The target is a DUF982 domain-containing protein from Mesorhizobium: MNDVWFSEPVVIDFEPSGHRKVSSCFEAVECLDLRWPRRARDRAWRSASRVCRDALDGLRSPTEARKTLRKAAKAAGLLA

The starting binder is an antibody Fv, with VH and VL each numbered sequentially: VH: QVHLQQSGAELMKPGASVKISCKATGYDIDEHGTEWVKQRPGHGLEWLGEIDPWIDLLHYNEKFKGKATFTTDTSSNTAYMQLSSLTSEDSAVYYCSRFDYERLMQYWGQGTSVTVSS VL: DIVMTQATPSIPVTPGESVSISCRSNKSLVLNKDLSSLYWFLQRPGQSPRLLIFRASDRASGVPDRFSGSGSGTAFTLRISRVEAADVGIYFCLQKLEFPYTFGAGTKLELK

A model of the two together, with the target as the first chain:
């Protein structure tokens, strides 16, 4: 599976681990699966997870994926 | 059977507003994105934007921002596009459309003709 | 905005012939080494568009294998083998790499 890149990164603050510059759909899925706080796994998190995976399959644009990731980070209070 | 049924042709005066409907059958409009496309006679296709309630996406082509407004109504399972301040440039056929990520196909409404004249 | 160019506005064909339709973009549509965000549609006279190809080379559900897409980056081709009368219409390419999504101007396939 090959990565799909965003035009601009989303910077996400994962306390205590610090800021992560998320530049791709693969990195986004990694963060959503492995780093996302359990308390913040809401509808926005589910949407970002689905859209980023669809984008890795070439079925959605990386622009859509970036927007959903950014929304999920904002909703979780993680957007830097 | 997935089907998108659009409202009928509209004859409009300049400066008026029109609301085009796109009724979905065979799926829930709130679970999928709806795209809108404009086609003028003798012109190509223009993408107007997309509304997707499931992922909270609402994006307009900048060229049509302020001209077109997208909404959905869950109770009627219908997507809407409103065109404001109509001019002759808005005379076109307008399509709603949806990509099916599981079946790997695209569904299109039959098109709605809008004619703006004095 | 990404500009999609279909240099040939019309191609006359005889049923049974093979034909190729070209599409170019002014920016790479590569998603990764295997995928490009390029779609092909057919609009028959008086009908709505129909999706034929997505990801540059994948056929949409229900599309016959005589339609094939190829290309990557900025140059793409739709090939139609054994053209049938029902294939008459206008063929559009579309990019979905970045907003706003943009169509080519179309290539009309018509019978001689």

All structures and binding effects described here are computational predictions, not laboratory measurements.

Introduced into the binder, VH Phe99Leu gives a predicted affinity far below that of the parent, here the starting design. In CDR-H3, the phenylalanine rests against target Leu59, whereas the mutant cannot be placed on the target with confidence. Leucine is also hydrophobic, so the size or flat face of the ring probably matters.

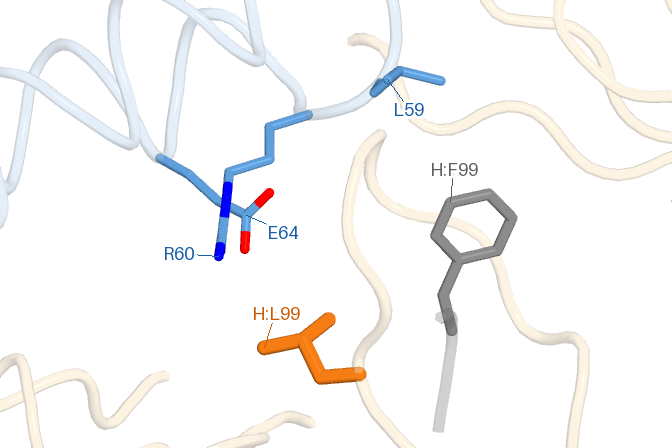
VH Phe99Leu on the parent's pose, with the old side chain gray, the new one orange, and target Leu59, Arg60 and Glu64 blue. In every panel, a dashed line is a polar contact in that particular model; the description keeps to bonds found in a majority of the models.

In the mutant with VH Tyr101Arg and VL Leu35Gly, modelled binding is much weaker than in the parent. The tyrosine lies against target Leu59 and Arg60, while the leucine grazes target Leu56 to Gly58. No reliable complex emerges. Repulsion from target Arg60 and a more flexible CDR-L1 are both possible causes.

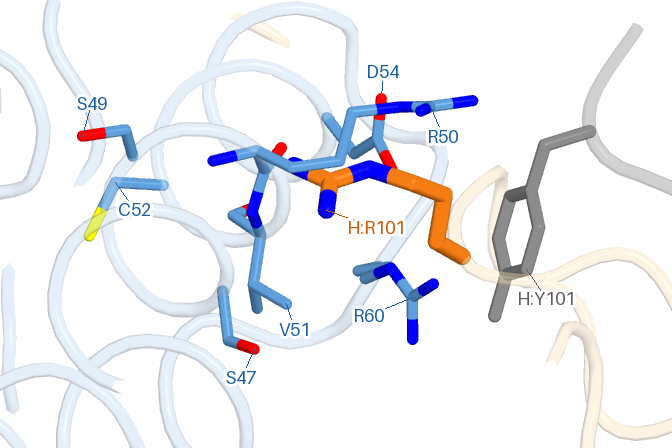
VH Tyr101Arg on the parent's pose, near target Arg50, Asp54 and Arg60.

Binding under VH Leu57Ile, VL Leu31Arg and VL Asp34Glu is predicted to be impaired. In the parent, VH Leu57 contacts target Glu64 and Lys67, VL Leu31 contacts target Val4 and Pro62, and VL Asp34 hydrogen-bonds to target Asn2. The mutant's placement is uncertain. Arginine may suit the nonpolar patch poorly, but its effect is not isolated.

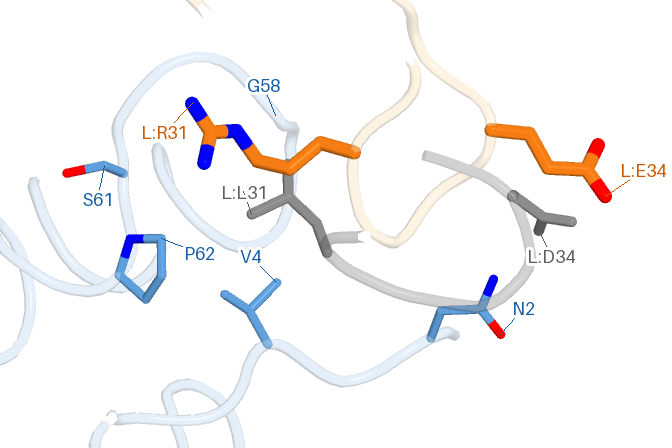
VL Leu31Arg and Asp34Glu with target Asn2, Val4 and Pro62.

The binder with VH Tyr101Asp and VL Leu35Phe is expected to bind far less avidly than the parent. It has no dependable pose. This pair again removes the ring that meets target Leu59 and Arg60. Losses with either charge suggest that the ring is needed, although VL Leu35 changes in both mutants.

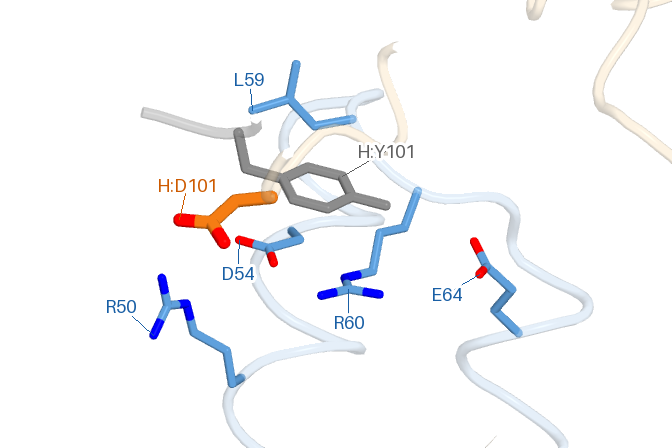
VH Tyr101Asp on the parent's pose, near target Asp54, Leu59 and Arg60.

Introduced together, VH Glu102Pro, VH Leu104Thr and VL Asn32Tyr severely compromise the computed affinity. VH Glu102 has no steady contact, but VH Leu104 touches target Leu59 and VL Asn32 hydrogen-bonds to the backbone of target Asn2. The new contacts are unresolved. Losing either interaction, or distorting CDR-H3 with proline, could be responsible.

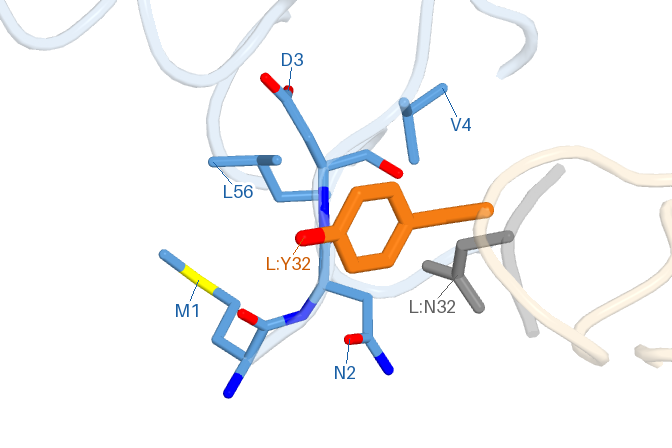
VL Asn32Tyr on the parent's pose, near target Met1 to Val4.

In the mutant with VL Phe99Glu and VL Tyr101His, predicted binding is about as strong as in the parent, which is retained. Packing on target Thr63 and Glu64 gives way to a like charge near Glu64, and histidine does not keep the hydrogen bond to target Ser61. Some contacts elsewhere also disappear. New packing may compensate, including VH Trp54 on target Arg46 and VH Tyr101 on target Asp54.

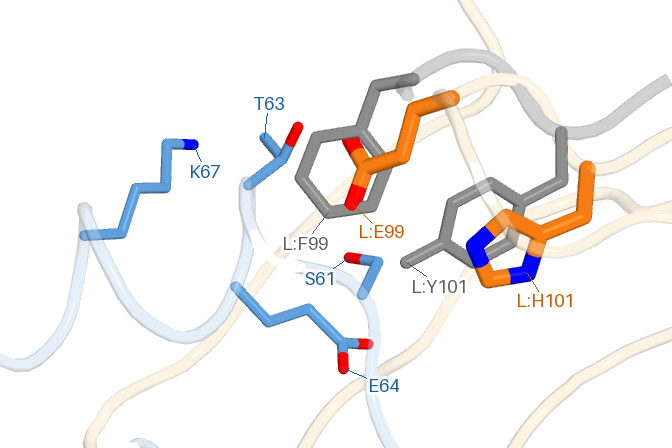
VL Phe99Glu and Tyr101His with target Ser61, Thr63 and Glu64.

Modelled binding under VH Ile55Ser is improved, and this mutant becomes the parent. The CDR-H2 isoleucine sits against target Ser47, Val51 and Thr68, helical residues that serine only brushes. Nearby, VH Asp56 gains a salt bridge to target Lys71, VH Leu57 reaches target Thr68, and VH Glu50 packs against target Glu64. The smaller side chain appears to let the loop settle more favorably against the helices.

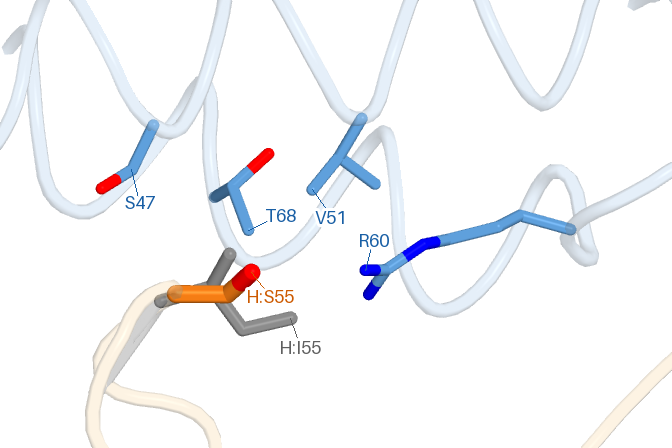
VH Ile55Ser with target Ser47, Val51, Arg60 and Thr68.

The binder with VH Ser55Asp, VL Leu31Ala and VL Leu97Phe is predicted to bind much less avidly than the parent. Aspartate brings charge near target Val51, alanine shortens the side chain meeting target Val4 and Pro62, and phenylalanine adds bulk beside target Pro62 and Thr63. No convincing complex results, and the contributions cannot be separated.

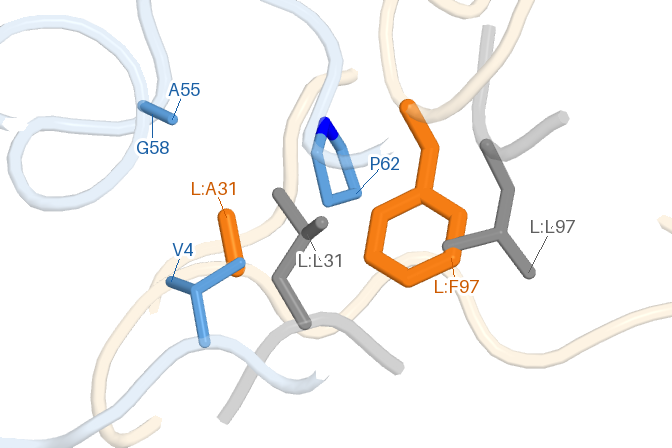
VL Leu31Ala and Leu97Phe with target Val4, Gly58 and Pro62.

Introduced into the parent, VH Trp54Asn, VL Leu31Tyr and VL Phe99Lys give a sharply lower predicted affinity. The tryptophan spans target Arg46, Ser47 and Arg50, a surface that asparagine is probably too small to cover. The VL substitutions also alter side chains facing target Val4 and Pro62 to Glu64. With the mutant's pose uncertain, the cause remains open.

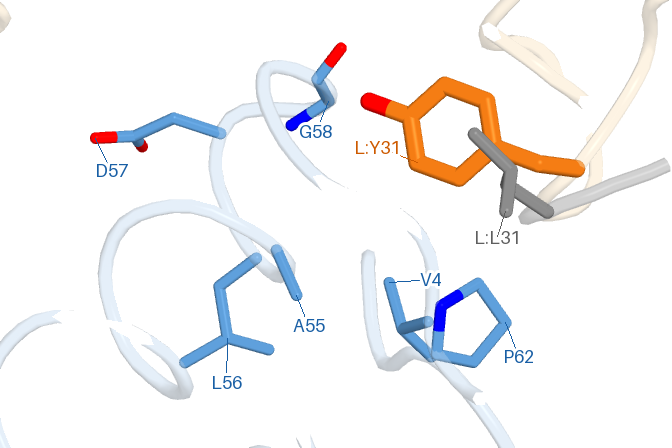
VL Leu31Tyr with target Val4, Gly58 and Pro62.

In the mutant with VH Glu50Tyr, VL Leu35Tyr and VL Phe99Tyr, computed binding is stronger than in the parent, and all three are carried forward. VH Tyr50 replaces a like charge near target Glu64 and hydrogen-bonds to target Arg60. VL Tyr35 lies against target Asp57 and Gly58, which leucine hardly reaches, while VL Tyr99 keeps contact with target Thr63. The gains apparently outweigh lost VL packing on target Val4, Ser61, Pro62 and Glu64.

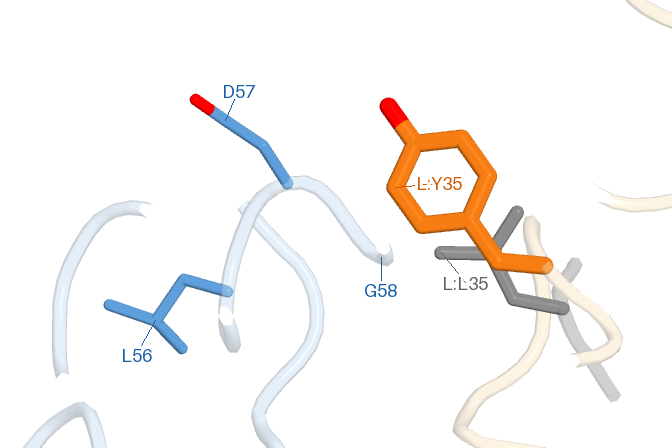
VL Leu35Tyr with target Leu56, Asp57 and Gly58.

Binding under VH His59Gln and VL Tyr35Val is predicted to be greatly impaired. The histidine only skims target Lys67, whereas the tyrosine covers target Asp57 and Gly58. The mutant has no well-defined pose. Glycine leaves backbone exposed for a ring to lie on, so losing the tyrosine is a plausible, though unisolated, cause.

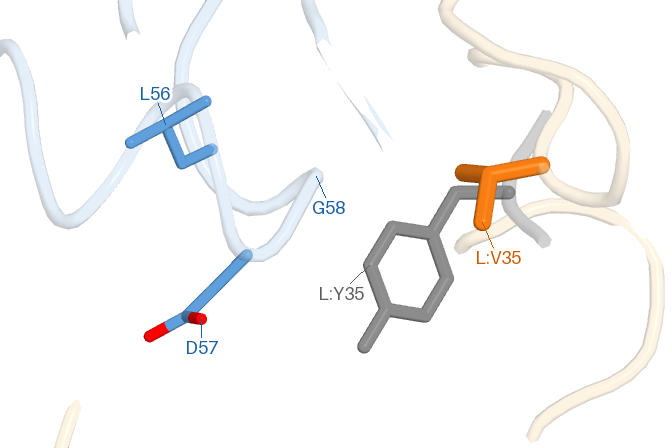
VL Tyr35Val with target Leu56, Asp57 and Gly58.

The binder with the reversion VH Tyr50Glu is expected to bind about as avidly as the parent, which keeps its tyrosine. The hydrogen bond to target Arg60 disappears and the like charge near target Glu64 returns, so the contacts do not explain the tolerance. The earlier gain from three tyrosines therefore probably comes from one or both VL substitutions.

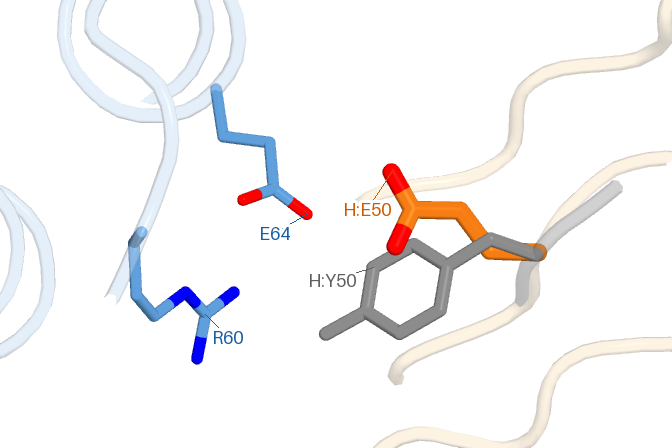
VH Tyr50Glu with target Arg60 and Glu64.

Introduced as a pair, VH Phe99Glu and VL Arg55Tyr give a greatly reduced modelled affinity. Both original residues press on target Leu59, and the arginine also contacts target Gly58 and hydrogen-bonds to the backbone of target Asp57. The mutant cannot be positioned reliably. A carboxylate likely suits the leucine poorly, and tyrosine may not reproduce the hydrogen bond.

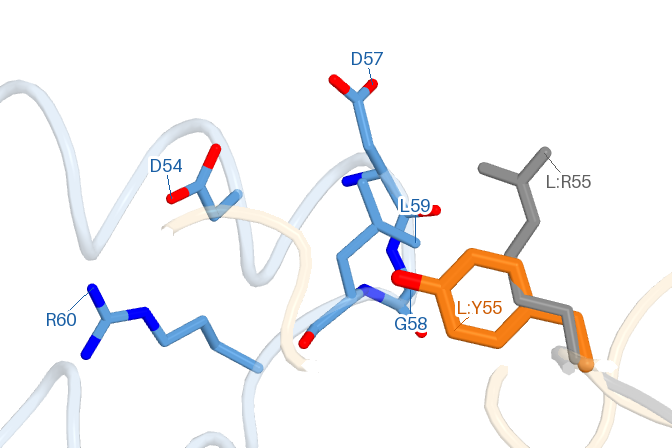
VL Arg55Tyr on the parent's pose, near target Asp57, Gly58 and Leu59.

In the mutant with VH Ser55Thr and VL Tyr35Asn, predicted binding is weaker than in the parent. Threonine restores some of the packing on target Ser47 and Val51 seen with isoleucine, while asparagine scarcely reaches target Asp57 and Gly58. Renewed bulk in CDR-H2, the missing ring in CDR-L1, or both may account for the decline.

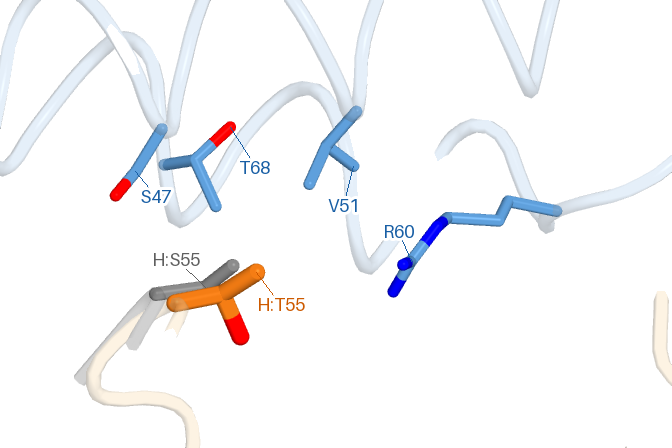
VH Ser55Thr with target Ser47, Val51, Arg60 and Thr68.

Computed binding under VH Tyr50Gly, VL Leu97Val and VL Tyr99Pro is heavily impaired. In the parent, these residues respectively hydrogen-bond to target Arg60, graze target Ser61 to Thr63, and rest on target Thr63. No trustworthy pose shows what replaces them. Glycine and proline both change backbone preferences and may reshape their loops.

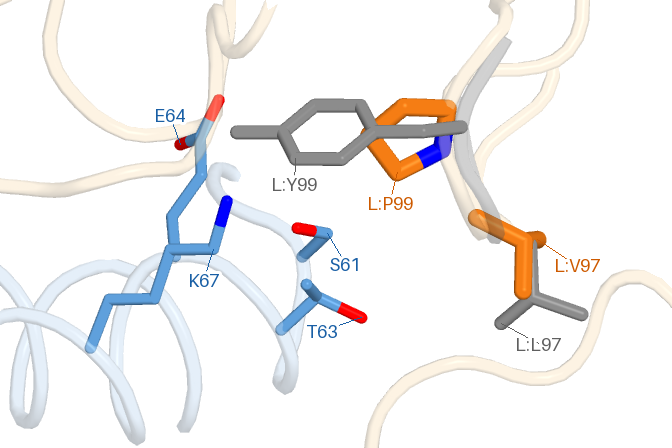
VL Tyr99Pro and Leu97Val on the parent's pose, near target Ser61, Thr63 and Glu64.

The binder with VH Asp52Glu and VL Tyr101Phe is predicted to bind far more avidly than the parent and replaces it. The longer glutamate keeps the salt bridge to target Arg60. Phenylalanine gives up hydrogen bonds to target Ser61 and Glu64, while VH Tyr50 now hydrogen-bonds to and packs against that glutamate, and VH Trp54 gains contact with target Val51. This rearrangement may improve the fit, but neither substitution is tested alone.

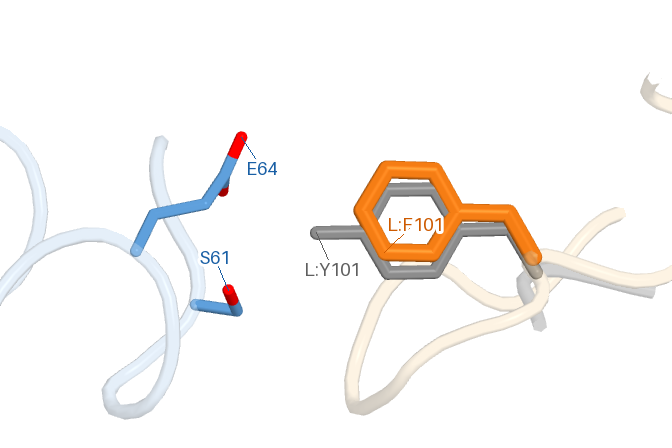
VL Tyr101Phe with target Ser61 and Glu64.

Introduced into this parent, VH Ser55Asn and VL Arg55Pro give a far poorer predicted affinity. Proline cannot supply arginine's hydrogen bond to target Asp57 or its reach over target Gly58 and Leu59, and asparagine may crowd target Ser47 and Val51. Both explanations are tentative because the mutant's placement is unclear.

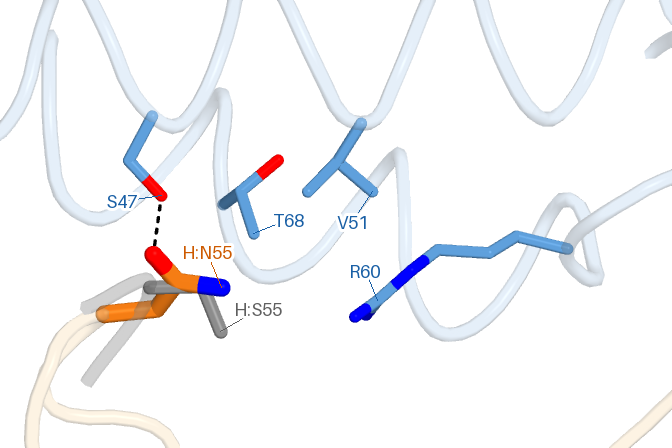
VH Ser55Asn with target Ser47, Val51, Arg60 and Thr68.

In the mutant with VH Leu57Lys, VL Arg55Leu and VL Lys96Gln, modelled binding is much weaker than in the parent. VH Leu57 lies across target Glu64, Lys67 and Thr68, where lysine could meet repulsion, while VL Lys96 only brushes target Ser61. No reliable complex is obtained. Every mutant lacking VL Arg55 fares badly, suggesting that its contacts matter, although it never changes alone.

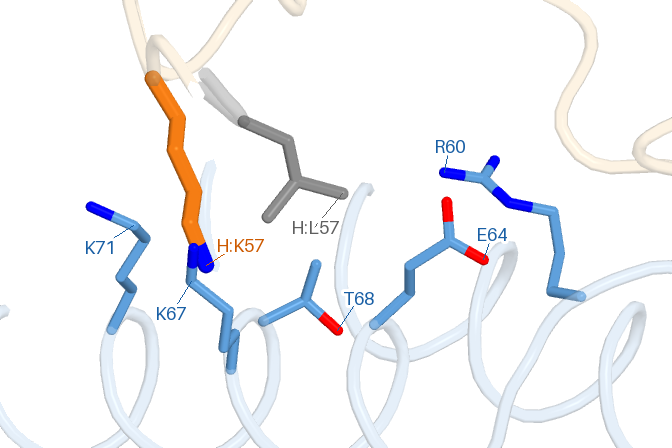
VH Leu57Lys on the parent's pose, near target Glu64, Lys67, Thr68 and Lys71.

The best design carries VH Glu50Tyr, Asp52Glu and Ile55Ser with VL Leu35Tyr, Phe99Tyr and Tyr101Phe. Its interface is modelled with confidence, and it is predicted to bind far better than the starting design.

Its sequence is: VH: QVHLQQSGAELMKPGASVKISCKATGYDIDEHGTEWVKQRPGHGLEWLGYIEPWSDLLHYNEKFKGKATFTTDTSSNTAYMQLSSLTSEDSAVYYCSRFDYERLMQYWGQGTSVTVSS VL: DIVMTQATPSIPVTPGESVSISCRSNKSLVLNKDYSSLYWFLQRPGQSPRLLIFRASDRASGVPDRFSGSGSGTAFTLRISRVEAADVGIYFCLQKLEYPFTFGAGTKLELK

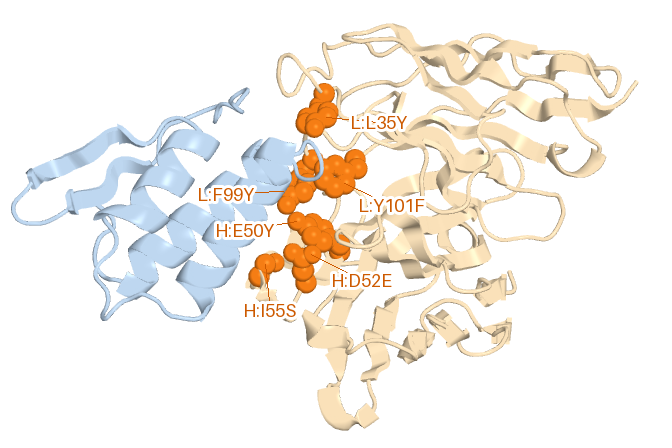
The final complex, with the target pale blue, the binder pale orange, and side chains that differ from the start as orange spheres.

The predictions favor a binder that encloses the target loop around Leu59 with aromatic and hydrophobic side chains: VH Phe99, Tyr101 and Leu104, and VL Phe54. The evidence is most direct at VH 99, where even leucine is a poor replacement. Alongside, they favor VL Arg55 and a tyrosine at VL 35 against target Asp57 and Gly58, while polar VL Asn32 and Asp34 hydrogen-bond to target Asn2.

In CDR-H2, the favored arrangement is a small serine at VH 55 between the larger packing residues VH Trp54 and Leu57, with acids at VH 52 and 56 pairing with target Arg60 and Lys71. VH Glu52 combined with VL Phe101 gives the largest predicted gain. VH 50 accepts glutamate or tyrosine in the background tested, and VL 99 and 101 also tolerate some change.

The predictions argue against removing rings or adding new charges around target Leu59, and against bulk at VH 55. Replacing VL Arg55, shrinking VL Tyr35 or VH Trp54, and placing glycine or proline in the contacting loops also appear unfavorable, although that evidence comes only from combined substitutions.